Minibinder against DNA polymerase III subunit delta′: mutation rounds

The target was the delta′ subunit of DNA polymerase III from Effusibacillus, part of the clamp loader that helps place the sliding clamp on DNA; the sequence used may be one domain of it. Every structure and binding result below was computed, and none was measured in the laboratory.

Target sequence: MESFSIQLLKQILTSGRLAHAYLFTGPDEMGMKAAALYFAKGIFCMAQNLERPCGQCSNCRRIENGNYPDLVVLEPDGPSIKIQQVREIQKSFALKAMEGNRKVYIITRADLMTVEAANALLKFLEEPSTPITAILLSNRKESMLPTIVSRCQFVPFFRMPVETIQQILQAEGISVGKAKLAASIRQTVDSAKQLTAYDRFAEIANLVIQLTEEIHLKRGNPLFLIQDKIIKPDWSPEDVETFLDCLAWWYRDLLLAKLDITDGLVYENQHTRIQSQAALYDSEHLAQMVEVVLLAKKRLQSQANRQLMLERMVLQLQGEF

Starting binder, a 63-residue minibinder: SETLSSKPPLGGNEEWEAFQKEAEYLEDPEDLDDAEWFVRSYEGDYPELVEKALKIIERQRRR

Co-folded model of the target and the binder:
Amino acid sequence: MESFSIQLLKQILTSGRLAHAYLFTGPDEMGMKAAALYFAKGIFCMAQNLERPCGQCSNCRRIENGNYPDLVVLEPDGPSIKIQQVREIQKSFALKAMEGNRKVYIITRADLMTVEAANALLKFLEEPSTPITAILLSNRKESMLPTIVSRCQFVPFFRMPVETIQQILQAEGISVGKAKLAASIRQTVDSAKQLTAYDRFAEIANLVIQLTEEIHLKRGNPLFLIQDKIIKPDWSPEDVETFLDCLAWWYRDLLLAKLDITDGLVYENQHTRIQSQAALYDSEHLAQMVEVVLLAKKRLQSQANRQLMLERMVLQLQGEF
Amino acid sequence: SETLSSKPPLGGNEEWEAFQKEAEYLEDPEDLDDAEWFVRSYEGDYPELVEKALKIIERQRRR
Repeated sequence: MESFSIQLLKQILTSGRLAHAYLFTGPDEMGMKAAALYFAKGIFCMAQNLERPCGQCSNCRRIENGNYPDLVVLEPDGPSIKIQQVREIQKSFALKAMEGNRKVYIITRADLMTVEAANALLKFLEEPSTPITAILLSNRKESMLPTIVSRCQFVPFFRMPVETIQQILQAEGISVGKAKLAASIRQTVDSAKQLTAYDRFAEIANLVIQLTEEIHLKRGNPLFLIQDKIIKPDWSPEDVETFLDCLAWWYRDLLLAKLDITDGLVYENQHTRIQSQAALYDSEHLAQMVEVVLLAKKRLQSQANRQLMLERMVLQLQGEF
Repeated sequence: SETLSSKPPLGGNEEWEAFQKEAEYLEDPEDLDDAEWFVRSYEGDYPELVEKALKIIERQRRR
């Protein structure tokens, strides 16, 4: 079953009538970025008699690999998206506008544009000489300039209840444990389905269990485990973020178990291990461990050295606060 | 205006049915506000479908 937002994007692609600007809003920044890339692939897809995007043509593959020159993904530079970043897009597309090709921008965290950057974008979007489509992503629509919002076609990405996502995944044959974890990490059916189909997802979930046992039951060498399982294989930033999400839910389950709140644990199939580890600490320590993992996730986004960041996290979880 | 934003038509029953199905699960006030904003952007084009969708959103708000 596809979400409304994806069905809307498919309708837009089928009609061929592209707006100058779209505003994707919702809580799931990773899911919205994936949907924006899906939409961009559909715009540039070379298929004529197949559903777009086809996933097989050179344009689809280049977009997947980040190698398509008519697609630019813009992200915050520190705390904001600054006017210079918008001007760099303008310069890049002025050079390519002589070719007459459509250009697509994906602007993540568009709510973080400065007033100057937003006004520069508006002026650029009104250029009559270049077919341009901007896809603005925000989880805080109320913080955006009304003049930007008024120019966009709105594409809402709704949060769906975890139980609903889980039930849909299970109806499609996905195991209870895998479905519950994916539903807890992703806030839409489509993004949760993608996660359950991802080859490394089971490996990530198993690593969480192994790591926490090495840390809290003092079995083996948790720093070596991080080196061997994450650093040596050079996991992508997305895989590390998924691992940290899974790890954060583990510690949240420990805290809930300590407080005798066991209905709705994410790792309900690991109840014995959760009870064992939770018994070792009071609730204040378990809450601090959740905070340690959440801080590590935030540091991943700031381009910290991933090995040192993960090693610091492990030491903090071992009691090095 | 909405016409100047090049809004695509929502003519298919599948898209409106998908919206209604998801709207019946909405609980968060922010999601309900976003759903209403979206639906009202189509008031001029699909008044009967918009009215039906707004009734679902209002029902969810009353929960």

The site on the target combined a greasy helix face (F4, L8, I12) with Q7 and Q11, a strand carrying F154 and P156, and a loop running through F158, R159, M160 and P161. Charge came from R140, K141, E142 and R159. In the starting model, two binder helices and the loops beside them covered this surface. Binder F19 and F38 reached its aromatic patches, E22 hydrogen-bonded to the backbone of target F4, and D28 and D34 formed salt bridges with target R159 and K141. Each round changed the incumbent, meaning the best design so far.

1. When D31P and D34S were introduced, the complex with the target was predicted to be much weaker. Both sites are on the binder's second helix. D31 had rested against target F158 and R159, while D34 had paired with K141 and touched F154. The model could not place either replacement dependably. Proline tends to disrupt helices, which may have contributed. The incumbent stayed.

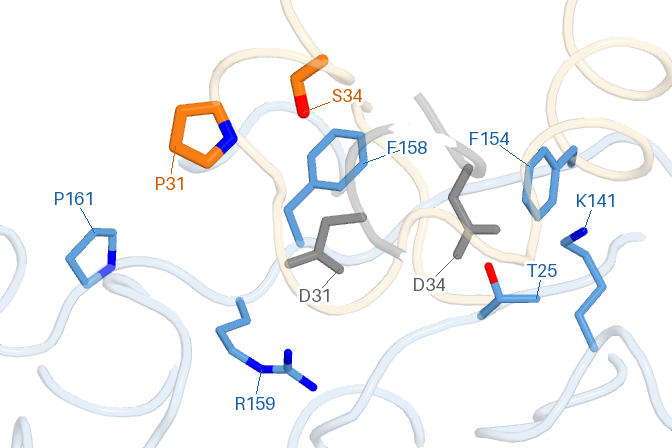
Close-up of D31P and D34S laid onto the earlier design's pose, near target K141, F154, F158 and R159. Here and below, any dashes link polar atoms that lie close in one sampled model; the text goes by what most predictions agree on, which may be fewer bonds.

2. Within the binder, the E15Q, F19Y, D34Y and W37D changes together decreased its predicted affinity for the target. E15 had touched target Q11, F19 had sat against F4 and F158, and W37 had covered V149 and F154. None of the new side chains had a reliable modelled position. At 37, a charged aspartate probably suited the greasy F154 less well than an aromatic ring did. The incumbent was kept.

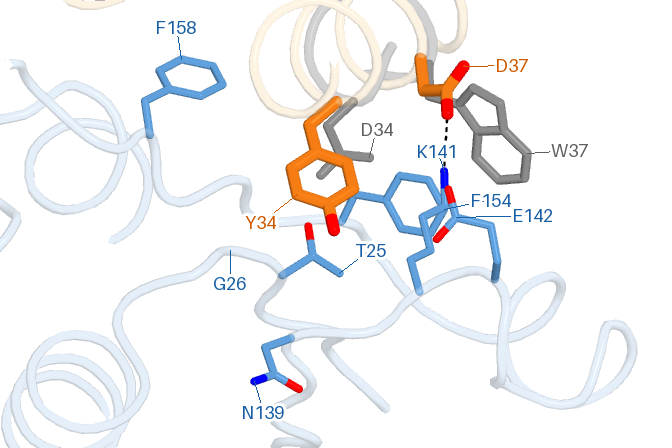
Close-up of D34Y and W37D, near target T25, K141, E142 and F154.

3. The variant with P8I, E22V, D34S and F38N behaved as a badly compromised binder in the predictions. P8 had leaned on target I12, E22 had bonded to the backbone of F4, and F38 had filled a pocket of contacts with F4, L8, F154 and P156. No trustworthy placement emerged for the replacements. Small, polar asparagine was likely a poor substitute for phenylalanine on that greasy surface. The incumbent was unchanged.

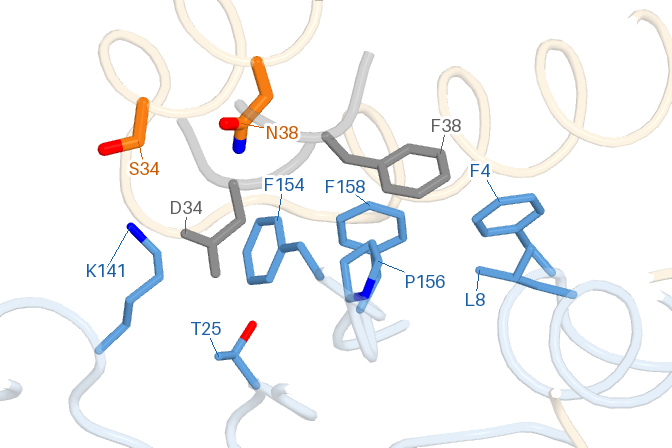
Close-up of D34S and F38N laid onto the earlier design's pose, near target F4, L8, K141, F154 and P156.

4. Binding was evaluated computationally for K21F, E22W, L26Y and D34T, which hurt it severely. K21 had made only slight contact with target M1, and L26 had sat against F158. E22 and D34 were the polar anchors, to the F4 backbone and K141. Tryptophan and threonine carry no negative charge, a plausible part of the loss, though the four mutations cannot be separated. The incumbent held.

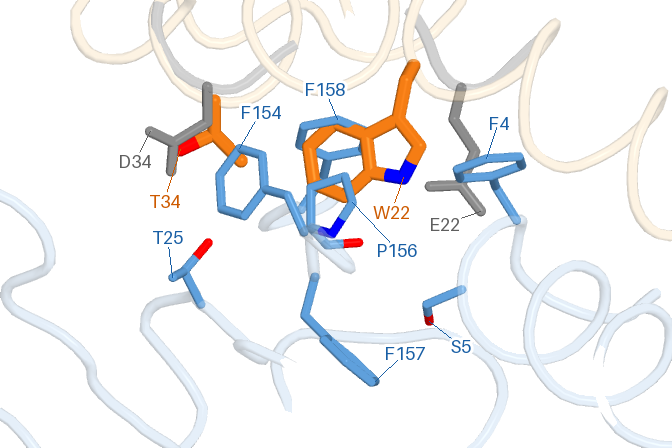
Close-up of E22W and D34T laid onto the earlier design's pose, near target F4, T25, F154 and F158.

5. Logged E22I and Y25F. Predicted affinity for the target: worsened, by a large margin. On the first helix, E22 had touched target S3 and F4 and bonded to the F4 backbone; Y25 had covered M160, P161 and T164. The model settled on no firm position for I22 or F25. Isoleucine cannot make the side-chain hydrogen bond that E22 made, which may explain some of the drop. The incumbent stayed in place.

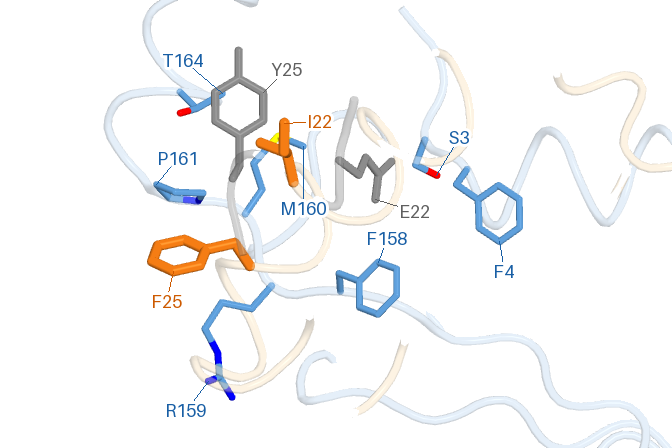
Close-up of E22I and Y25F laid onto the earlier design's pose, near target S3, F4, M160, P161 and T164.

6. E22Q and F38L in the binder: likely a poorer binder than the incumbent, according to the predictions. Glutamine is close to glutamate in size but uncharged, and leucine is greasy but lacks an aromatic ring. F38 had faced target F4, L8, F154 and P156. Neither new residue was placed with confidence, so the contacts do not show which substitution mattered more. The incumbent was retained.

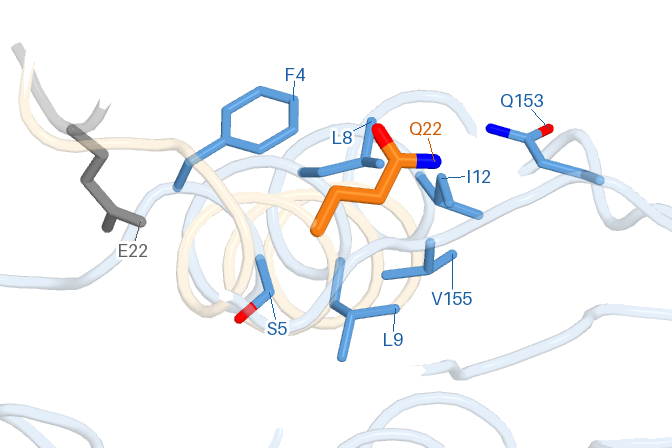
Close-up of E22Q laid onto the earlier design's pose, near target F4, L8, I12 and Q153.

7. When E15I and Y25E were introduced, the complex with the target was predicted to be far tighter. E15 had touched only target Q11; I15 also reached F4, Q7 and L8. E25 kept P161 but gave up M160 and T164, while the unchanged E30 gained a salt bridge with R159. A greasy side chain at 15 probably suits F4 and L8 better than a charged one, though the gain belongs to the pair. This design became the incumbent.

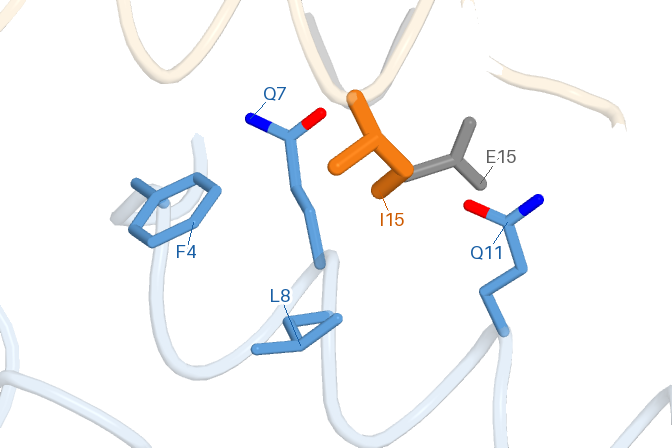
Close-up of E15I, near target F4, Q7, L8 and Q11.

8. Within the binder, the L4Y and Y42S changes decreased its predicted affinity for the target. L4 had only grazed target A21 and R151, and Y42 had no steady contact; neither replacement gained one. The modelled pose shifted, and P8 lost its contact with L8. Beyond that, the contacts do not account for the result. The incumbent remained.

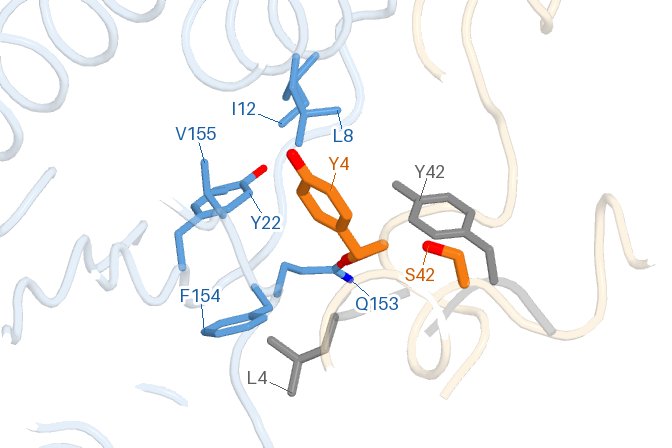
Close-up of L4Y and Y42S, with the old binder laid onto the new pose, near target L8, I12, Q153 and F154.

9. The variant with A18K and D31A behaved as a binder equivalent to the incumbent in the predictions. A18 had touched target F4; K18 also reached S3 and Q7 and hydrogen-bonded to the backbone of E2. A31 kept F158 but lost D31's salt bridge and hydrogen bond to R159, and E30 lost its salt bridge there too. The new contacts around 18 and E25 may have offset those losses. The incumbent was not replaced.

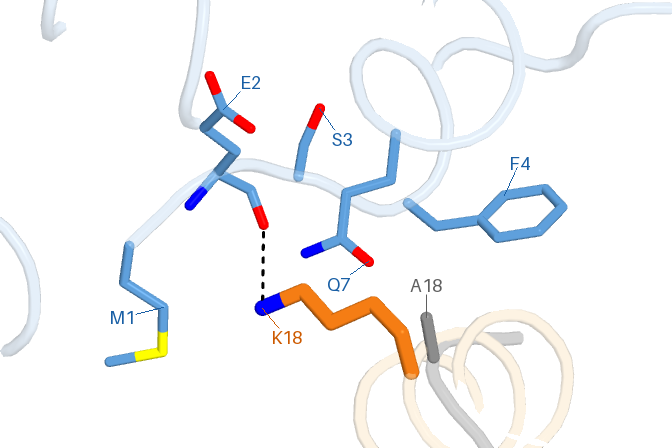
Close-up of A18K, near target M1, E2, S3, F4 and Q7.

10. Binding was evaluated computationally for G11D and W37Y, which helped it. D11, like G11, had no steady target contact. Y37 kept the tryptophan's contacts with target K141, V149 and F154, consistent with an aromatic ring being what this spot needs. Elsewhere, E14 gained a hydrogen bond to Q11, while I15 lost Q7 and L8. The contacts do not clearly explain the gain. The pair was carried forward as the new incumbent.

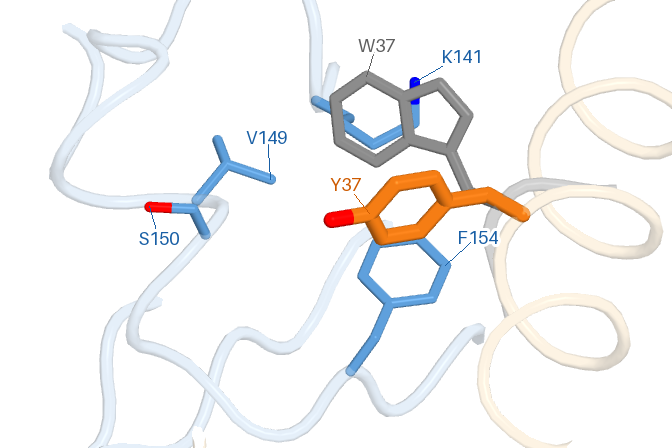
Close-up of W37Y, near target K141, V149 and F154.

11. Logged E22R and D34V. Predicted affinity for the target: worsened. R22 swapped the hydrogen bond to the F4 backbone for one to the R159 backbone. V34 lost D34's hydrogen bond to target T25 but spread over T25, F154, P156 and F158. The extra greasy contact evidently did not compensate in the model; losing the acid at one or both sites may be why. The incumbent stayed.

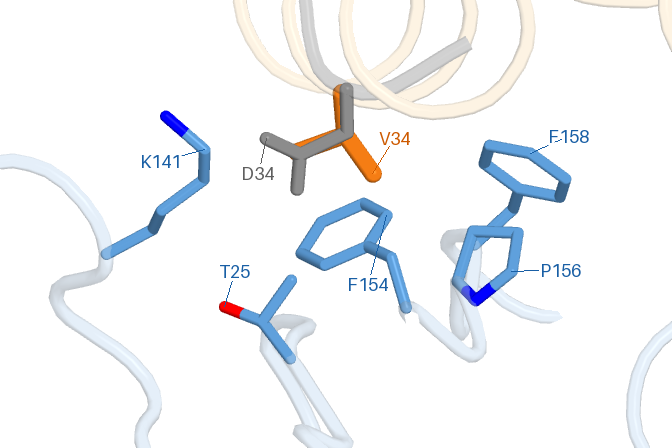
Close-up of D34V, near target T25, K141, F154, P156 and F158.

12. S6W, K7T, E14N and Y37A in the binder: likely a poorer binder than the incumbent, by prediction. W6 moved to target L8 and I12, losing S6's hydrogen bond to Q153 and its contacts with R17, L18 and A19. T7 only grazed Q11, and N14 lost the hydrogen bond to Q11. A37 kept F154 but not K141 or V149, as expected of a much smaller side chain. The incumbent was kept.

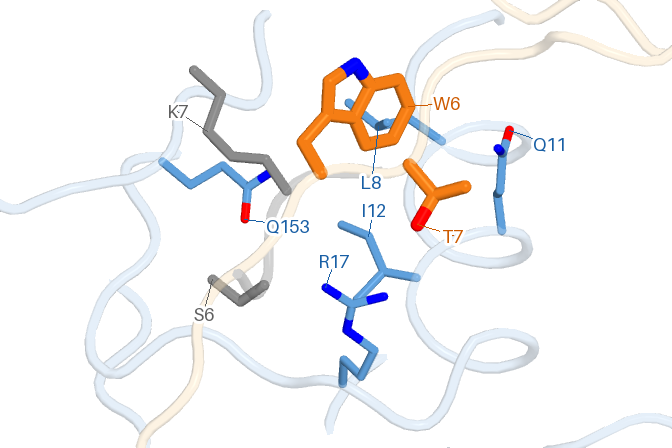
Close-up of S6W and K7T, with the old binder laid onto the new pose, near target L8, Q11, I12, R17 and Q153.

13. When F19Y and L26W were introduced, the complex with the target was predicted to be weaker. Y19 still touched target F4 and W26 still touched F158, so the mutated sites themselves do not explain the result. Nearby, E22 lost its contacts with the S3 and F4 side chains, and E30 lost R140. The bulkier residues may have disturbed their neighbours. The incumbent was unchanged.

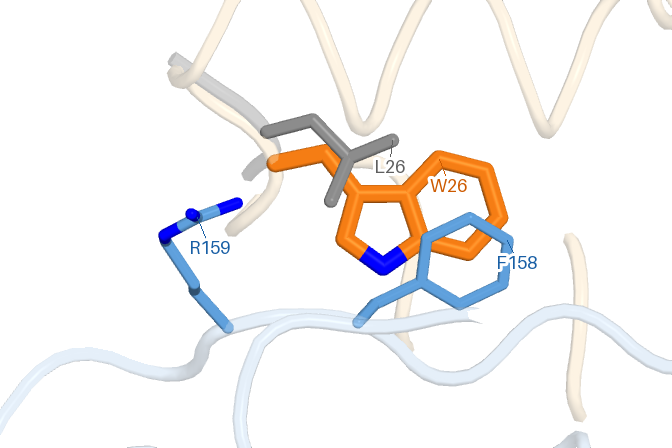
Close-up of L26W, near target F158 and R159.

14. Within the binder, the L10M, G12S, K21R and D28Y changes increased its predicted affinity for the target. M10 reached target F4 and L8, and S12 hydrogen-bonded to Q11, where L10 and G12 had made no steady contact. R21 stayed against M1. Y28 gave up D28's salt bridge with R159 but still lay against that residue. The pose also shifted. The new loop contacts may have helped, but no single mutation can be credited. All four were carried forward.

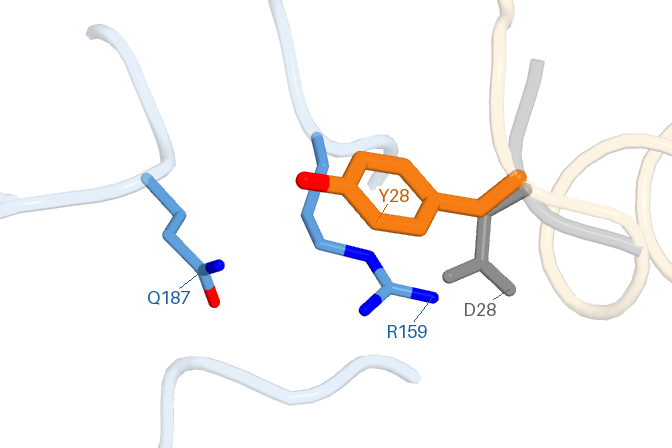
Close-up of D28Y, near target R159 and Q187.

15. The variant with L4Q, P9I, A18D and E22M behaved as a severely compromised binder in the predictions. L4 had touched target H20, P9 had touched Q11 and I12, and A18 had sat against F4. E22 had bonded to the F4 backbone. The model gave no dependable placement for any replacement. A charged aspartate beside greasy F4 is one plausible problem among several. The incumbent held.

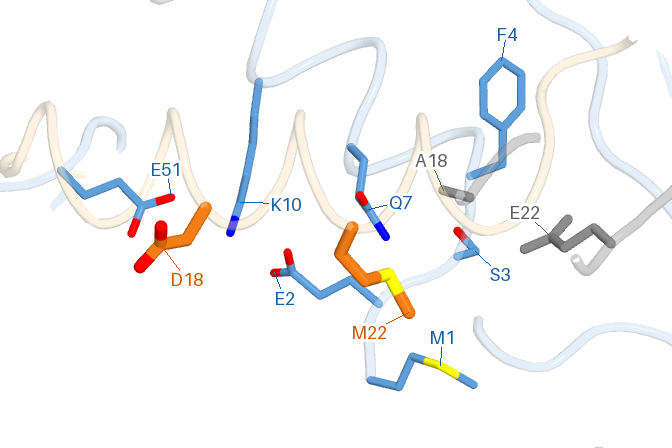
Close-up of A18D and E22M laid onto the earlier design's pose, near target M1, S3, F4 and Q7.

16. Binding was evaluated computationally for S5E and S12Y, which hurt it. Position 5 had no steady target contact before or after. Y12 lost S12's hydrogen bond to target Q11, and neighbouring contacts thinned: P8 left L8, P9 left I12 and M10 left F4. The larger tyrosine may have displaced the loop. The incumbent stayed.

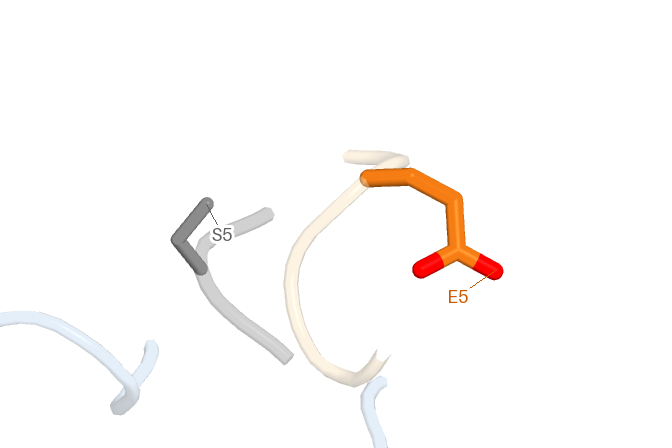
Close-up of S5E, with the old binder laid onto the new pose and no target residue close enough to be drawn.

The overall best was therefore the design from round 14, predicted to bind far better than the starting one. It combined E15I and Y25E, then G11D and W37Y, then L10M, G12S, K21R and D28Y.

Final binder: SETLSSKPPMDSNEIWEAFQREAEELEYPEDLDDAEYFVRSYEGDYPELVEKALKIIERQRRR

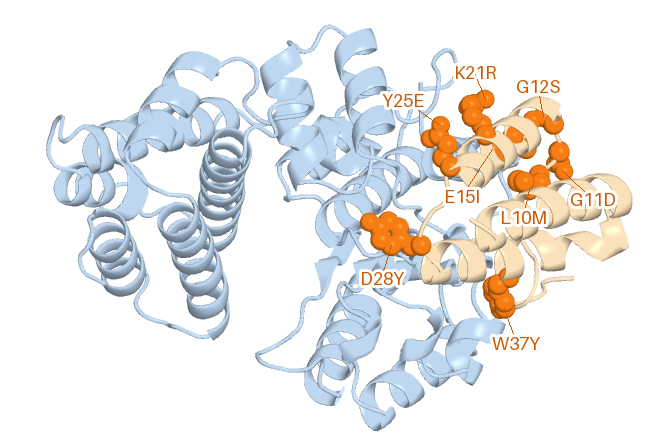
The whole final complex, with the target pale blue, the binder pale orange and the side chains that differ from the start shown as orange spheres.

What this target wants from a binder

The predictions favor greasy side chains against target F4, L8 and F154. On the binder, that means isoleucine at 15, phenylalanine at 38 and an aromatic ring at 37, where tyrosine served but aspartate and alanine came with losses. F19 and L26 are best left alone, since larger or more polar versions appeared only in weaker designs.

They also favor keeping acids at 22 and 34. E22 bonds to the F4 backbone, and D34 lies by T25 and K141. Every uncharged or basic replacement tried there accompanied a loss, though always alongside other mutations. Near R159, E30 and D31 supply useful negative charge, but D31 is not clearly essential: alanine there, paired with A18K, cost nothing overall. Y28 shows that a salt bridge to R159 can be given up within a successful group.

In the loop before the first helix, the predictions favor prolines at 8 and 9, methionine at 10 and a small serine at 12. What to avoid is proline at 31, aspartate at 18, and bulky residues at 6 or 12. These cautions remain tentative, because every round combined mutations.